# Substitutions in a minibinder against chromophore lyase CpcS/CpeS

The target is the chromophore lyase CpcS/CpeS from Cyanobacteriota.

Target sequence: MGIVDLQNFFQCCVGDWITERTYHYLSQSLVERSRTTFRVDPITSDLKQRVLDDNQYSAAVSSLEELPGFRLGFHTVSETGEEVSQELRMLFVPQQQQGTTLAGDYLRDRAYEEDRPIVSQFRYDTSCQELLMTTPYTRVVSVDSITLINPELRIRSILNYQRPQAGPLDTLLLAGFGVEQKAC

Starting minibinder, the first template: MSRRSRRRRVELSPFFLSPEGFEELMRLAKEEYAENPGLSPEEYLEIYEEIFEKLDEKHRRRER

Nothing here was tested at the bench, and all structures and effects on binding are computed predictions.

## 1. R8F + Y48L

Binder R8 pairs its backbone with target V31, while Y48, in the third helix, lies against target T22 and F177 and hydrogen-bonds to H24. The variant underperforms the template in silico.

The binder shifts, and F8 makes no lasting contact. L48 reaches target F177 and G178 but has no hydroxyl to offer H24, a plausible cost, although the two substitutions cannot be separated.

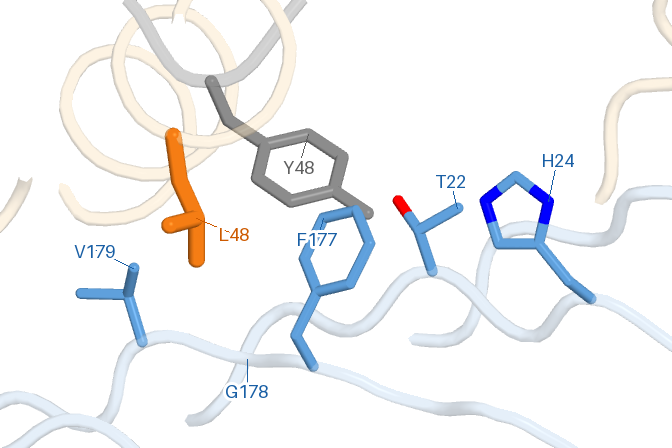
Y48L near target T22, H24 and F177, with the old side chain in gray, the new one in orange and target residues in blue. Throughout, dashed lines are the polar contacts of just the one model drawn; the text follows the consensus of the predictions, so the two can differ.

## 2. R4L + S5N + S18L + F22Y

Near the binder's N-terminus, R4 forms a backbone hydrogen bond with target R35, and S5 rests on S34. Binder S18 grazes target L172, and F22, in the second helix, sits against H24, L26 and A175. This combination is predicted to bind worse.

The backbone bond of L4 moves to target S34, N5 only brushes R33, and L18 finds no regular partner. Y22 exchanges target L26 for L172. Either the displaced N-terminus or a hydroxyl in a largely nonpolar patch could be responsible.

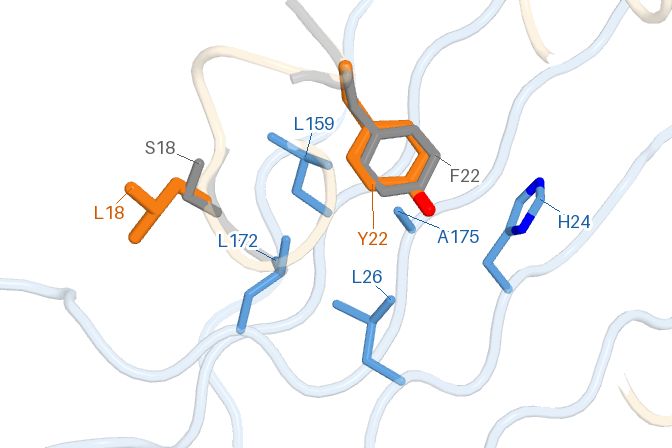
F22Y and S18L with target H24, L26, L172 and A175.

## 3. F16Y + F22L

Binder F16, in the first helix, makes marginal contact with target L26, and F22 covers H24, L26 and A175. The pair is predicted to impair binding severely.

No reliable pose emerges, so new contacts cannot be assigned. Leucine may fill the site at 22 less well than a flat ring, but the added hydroxyl at 16 could also matter.

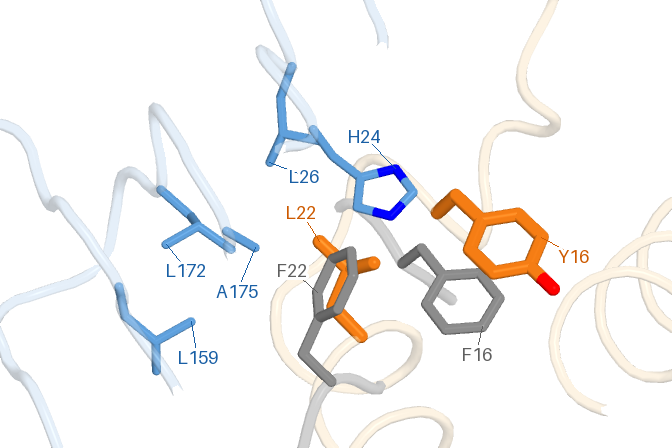
F22L and F16Y with target H24, L26 and A175.

## 4. R7W + P19W

On the binder's strand, R7 lies along target L30 and E32 and forms a salt bridge with the latter. Binder P19, in a loop, rests on target Y161. The result is a large predicted loss.

The binder cannot be placed with confidence. Tryptophan removes the charge that complements target E32, and at 19 it may be too bulky for the loop.

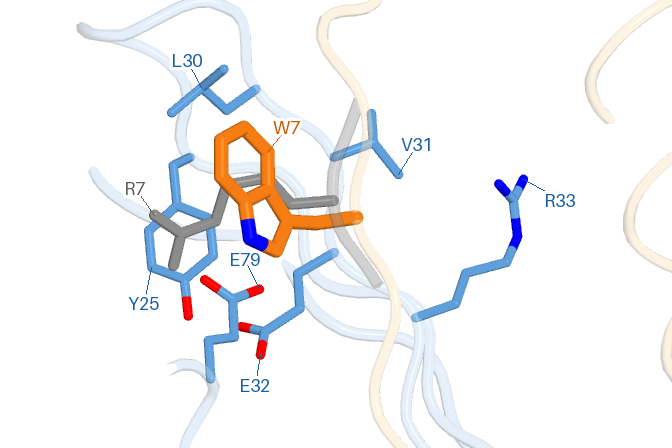
R7W beside target L30, V31, E32 and R33.

## 5. R7N + K30D + S40N + P41K

Binder R7 pairs with target E32. K30, in the second helix, forms a salt bridge with target E130, hydrogen-bonds to T147 and lies against I149 and I155. Binder P41 touches target Q181, which S40 just skims. The variant is a far poorer predicted binder.

Its position on the target is again uncertain. Neither salt bridge can survive these substitutions, and D30 would bring a negative charge toward target E130. That is a likely explanation, though no substitution is isolated.

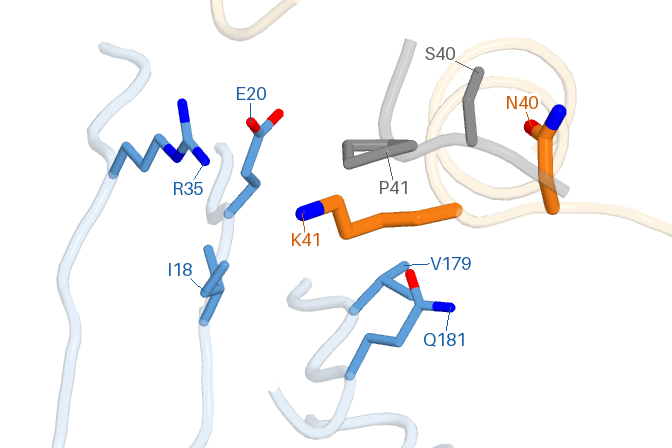
P41K and S40N near target E20, R35, V179 and Q181.

## 6. Y48K + F52W

Binder Y48 contacts target T22, H24 and F177, and F52, a helical turn away, also leans on H24. Together the substitutions are predicted to impair binding.

K48 hydrogen-bonds to target T22 and the E20 backbone and lies along F177 and V179, while W52 touches H24 and F177. However, binder F22 leaves target H24 and L26, as it does in variant 1. Tyrosine at 48 may therefore help seat the neighbouring helix.

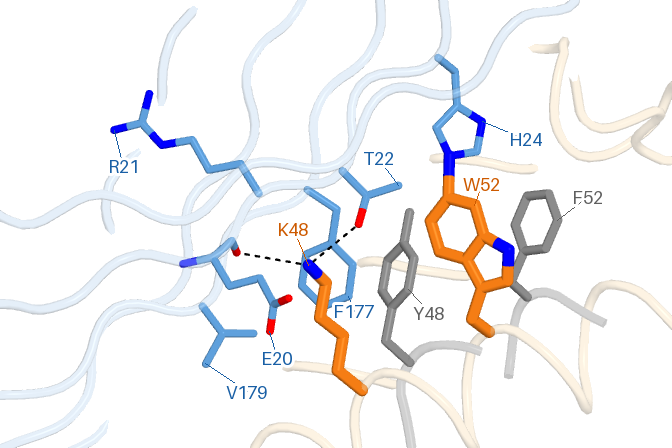
Y48K and F52W with target E20, T22, H24, F177 and V179.

## 7. A34T

Binder A34, in the second helix, has only a glancing contact with target I149. Threonine is predicted to improve binding, and the variant becomes the template.

T34 remains just as peripheral, so its own contacts do not explain the gain. Binder M26 now reaches target I155 and Y33 reaches L153, suggesting that the helix settles differently on the hydrophobic surface. Those contacts also appear in variant 2, however, and do not guarantee improvement.

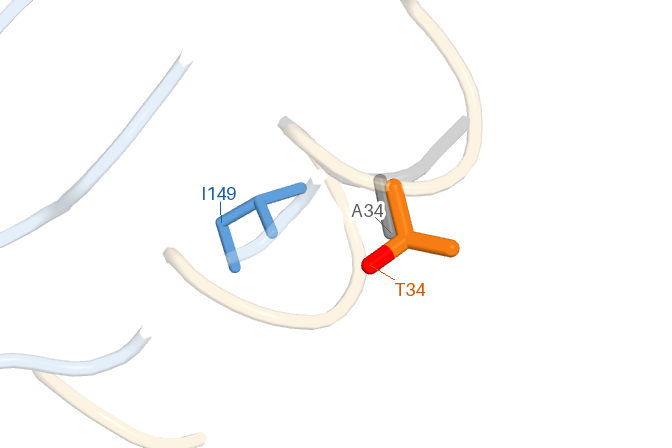
A34T next to target I149.

## 8. F22Y + L39A

In the current template, binder F22 touches target H24, L172 and A175, and the backbone of loop residue L39 hydrogen-bonds to target Q181. The variant underperforms by a wide margin in silico.

Y22 adds a hydrogen bond to target H24 and contact with L26, but A39 disengages. The third helix also loses its links from E42 to target R35 and from L45 to R33. Leucine may support the loop that positions this helix, although F22Y could share the blame.

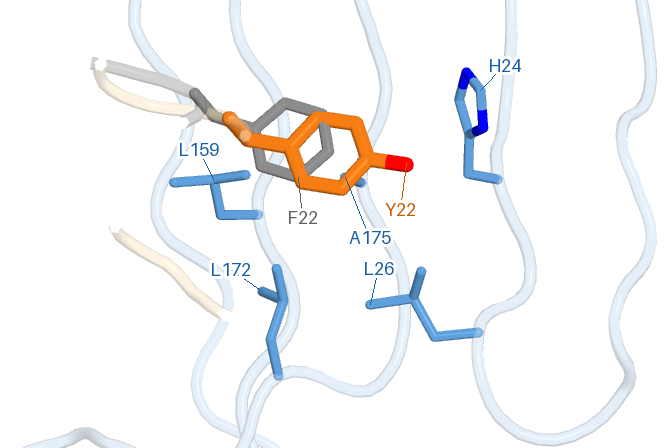
F22Y among target H24, L26, L172 and A175.

## 9. R6D + L12Y + P41A + E46D

Binder R6 pairs its backbone with target R33, and loop residue L12 is at the fringe of H24 and L26. In the third helix, P41 touches target Q181, while E46 has no consistent partner. This set outperforms the template in silico and is carried forward whole.

Y12 hydrogen-bonds to target H24 and the L30 backbone and lies against H24, L26 and S29. D6 keeps the strand pairing, A41 touches target V179 and bonds to Q181 through its backbone, and D46 forms a salt bridge with R33. The tyrosine seems well suited to a partly polar patch, but the credit belongs to the group.

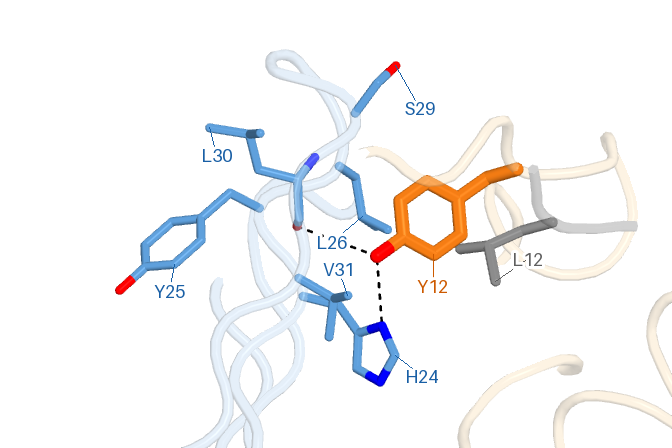
L12Y with target H24, L26, S29 and L30.

## 10. L17R + P19G

Binder L17, in the first helix, lightly touches target L26 and L172, while P19 rests on Y161 and D170. The variant is a better predicted binder and becomes the template.

R17 hydrogen-bonds to target S29 and the L26 backbone, and its own backbone pairs with L172. G19 makes little contact, but binder E23 now bonds to target Y161, M26 reaches L159 and A29 regains F177. Arginine's reach may help, or glycine may let the second helix sit closer.

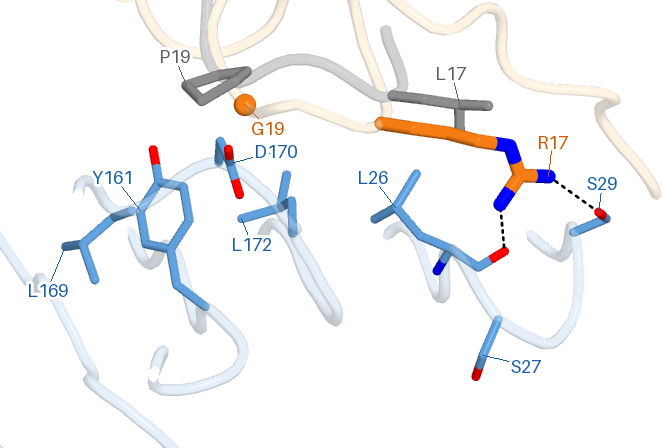
L17R and P19G near target L26, S29, Y161, D170 and L172.

## 11. R8Y + S18T

Binder R8 meets target V31 through backbone pairing and packing, and S18 skirts Y161 and the loop from L169 to L172. Predicted binding is essentially unchanged, and the template is retained.

Y8 and T18 reproduce the old contacts. Strand pairing uses main-chain atoms, which probably explains the tolerance. That an aromatic residue fits here also points toward Y48L as the cost in variant 1, albeit on a different template.

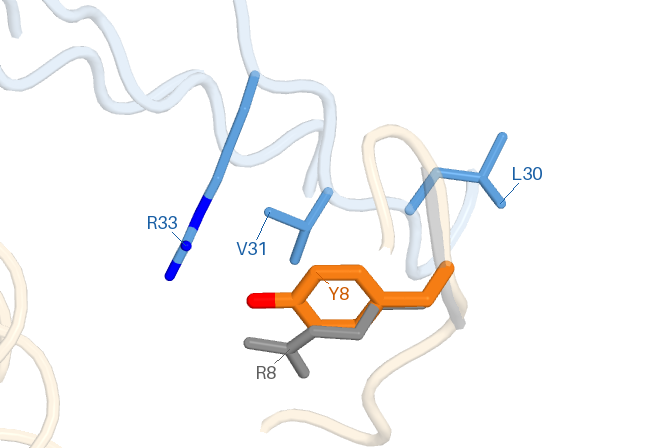
R8Y beside target L30, V31 and R33.

## 12. Y12N + G19L + S40N + Y44K

Binder Y12 bonds to target H24 and covers L26 and S29. G19 is loosely adjacent to target Y161 and L172, as S40 is to Q181, and Y44, in the third helix, lies on L153 and V179. The outcome is a predicted loss.

N12 bonds only to target S29, L19 touches L159, and N40 stays peripheral. K44 preserves the old packing and adds a bond to target Q181. Binder R17 loses its hydrogen bonds, so removing the ring at 12 or adding bulk at 19 may unsettle the first helix.

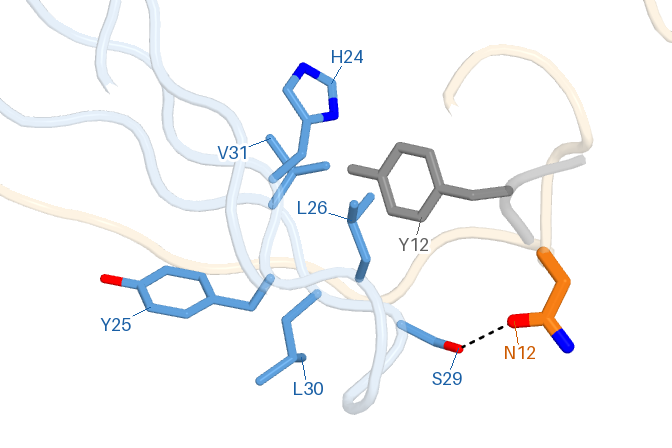
Y12N with target H24, L26 and S29.

## 13. F16L

Binder F16 has only weak contact with target L26 and L172. With leucine in its place, the design is predicted to bind worse.

L16 still grazes target L26, but binder Y12 loses S29, R17 loses its bond to the L26 backbone, and R8 no longer packs against V31. New contacts along the second helix evidently do not compensate. The phenylalanine probably acts indirectly, holding neighbouring binder residues in position.

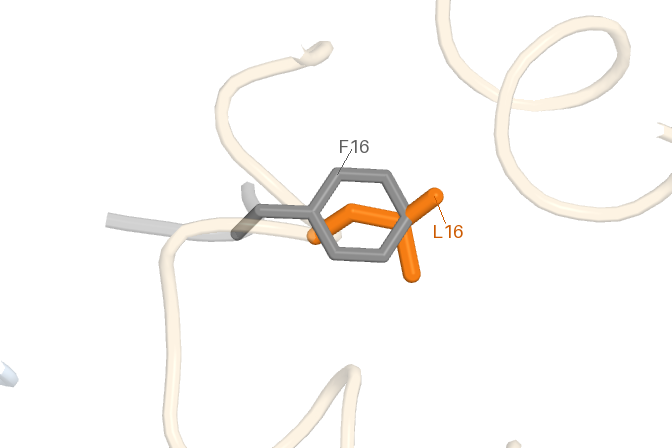
F16L, with no target residue close enough to be drawn.

## 14. D6R + Y12L + R17L + A41P

These substitutions restore starting residues. Binder D6 pairs with target R33, Y12 and R17 engage the region from H24 to S29, R17 also bonds to L172, and A41 contacts E20 and Q181. The reversion underperforms in silico.

R6 and L17 keep their backbone bonds, L12 touches only target L26, and P41 rests on Q181. The side-chain hydrogen bonds from 12 and 17 disappear, and binder A29 leaves target F177. This supports the earlier substitutions collectively without singling one out.

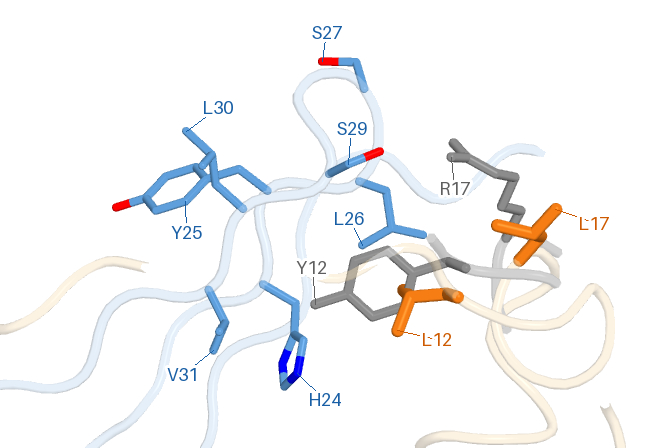
R17L and Y12L near target H24, L26 and S29.

## 15. S5T

Binder S5, just before the strand, rests against target E32. Threonine yields neither a predicted gain nor a loss and is not adopted.

T5 touches target S34 as well as E32. An extra methyl group at this edge of the interface probably buries too little surface to matter.

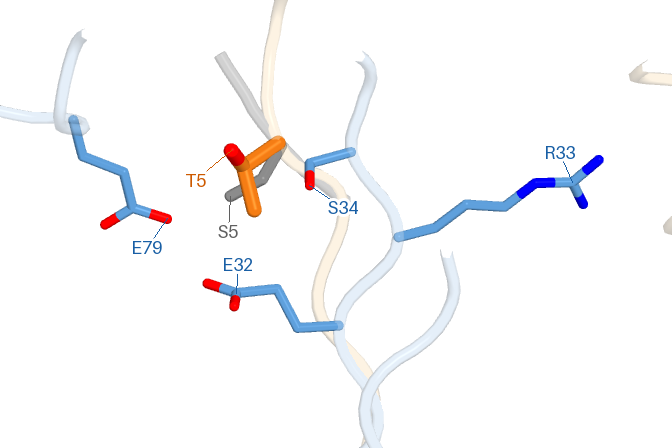
S5T beside target E32, R33 and S34.

## 16. L45A + E49L

In the binder's third helix, L45 lies against target E20, R33 and V179, and E49 forms a salt bridge with R33. The variant performs about as well as the template in silico, and the template stands.

A45 retains only target E20, and L49 merely brushes T22 and R33. Binder D46 takes up a salt bridge with target R33 and the E42 backbone bonds to it, which may offset what is removed.

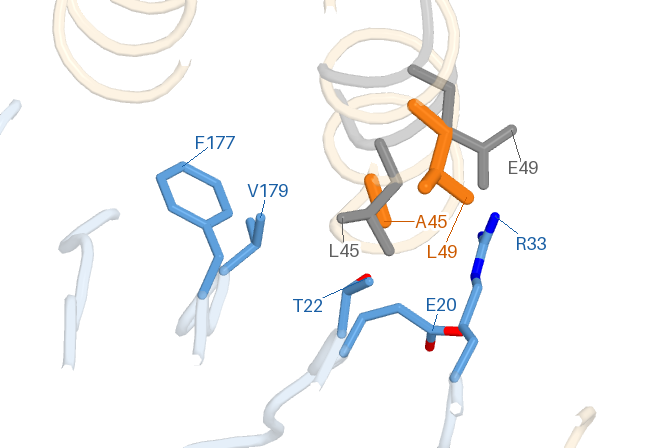
L45A and E49L with target E20, T22, R33 and V179.

## 17. R17M + A29V

Binder R17 hydrogen-bonds to target L26, S29 and L172, while A29, in the second helix, faces F177. The variant is predicted to bind comparably, and neither substitution is kept.

M17 retains the backbone bond to target L172 and lies against L26, and V29 still meets F177. Arginine's side-chain bonds thus appear replaceable by nonpolar contact, unless valine masks a loss.

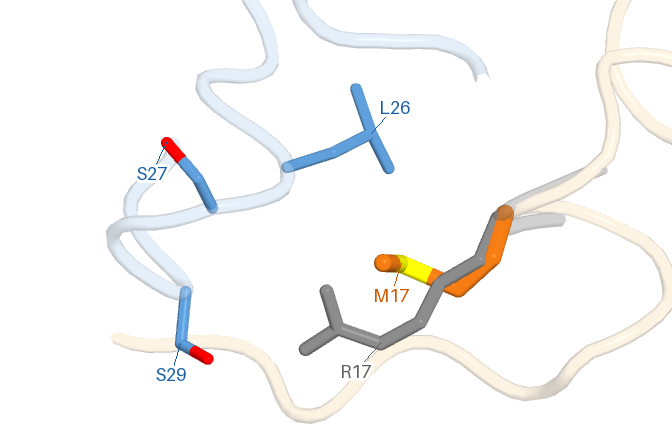
R17M near target L26, S27 and S29.

## What the predictions favor

The best design is variant 10, which carries R6D + L12Y + L17R + P19G + A34T + P41A + E46D and is predicted to bind far better than the start, with a confidently modelled interface.

Final sequence: MSRRSDRRRVEYSPFFRSGEGFEELMRLAKEEYTENPGLSAEEYLDIYEEIFEKLDEKHRRRER

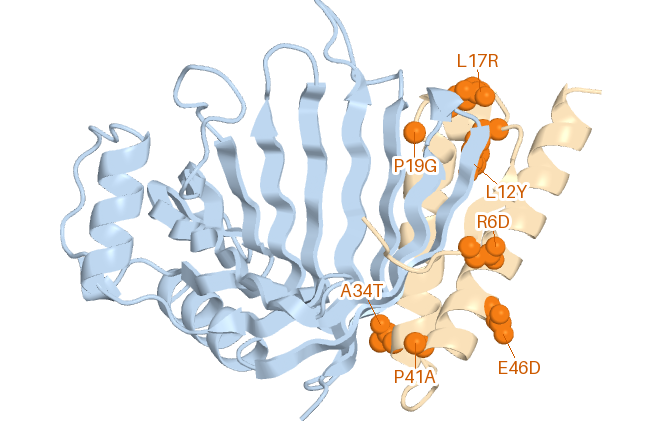
The final complex, with the target in pale blue, the binder in pale orange and side chains that differ from the start as orange spheres.

The predictions favor a binder that pairs its backbone at positions 6, 8 and 10 with target R33, V31 and S29, with some freedom of side chain at 6 and 8. Around target H24 and L26, they favor tyrosine at 12 and 48, phenylalanine at 22, and a long arginine or methionine at 17. The hydrophobic surface around target I155, F177 and V179 is covered by binder M26, a small residue at 29, and Y33, Y44 and Y48. Positive charges at 7 and 30 complement target E32 and E130, while an acid at 46 or 49 can serve R33. Most of these preferences are inferred from contacts and combined substitutions.

Only two preferences rest on single substitutions that change predicted binding: phenylalanine over leucine at 16, and threonine over alanine at 34. Both positions lie at the margin of the interface. Changes best avoided, judging from grouped substitutions, are removing the charges at 7 and 30, replacing the rings at 12, 22 or 48, placing bulk at 19, and shortening L39.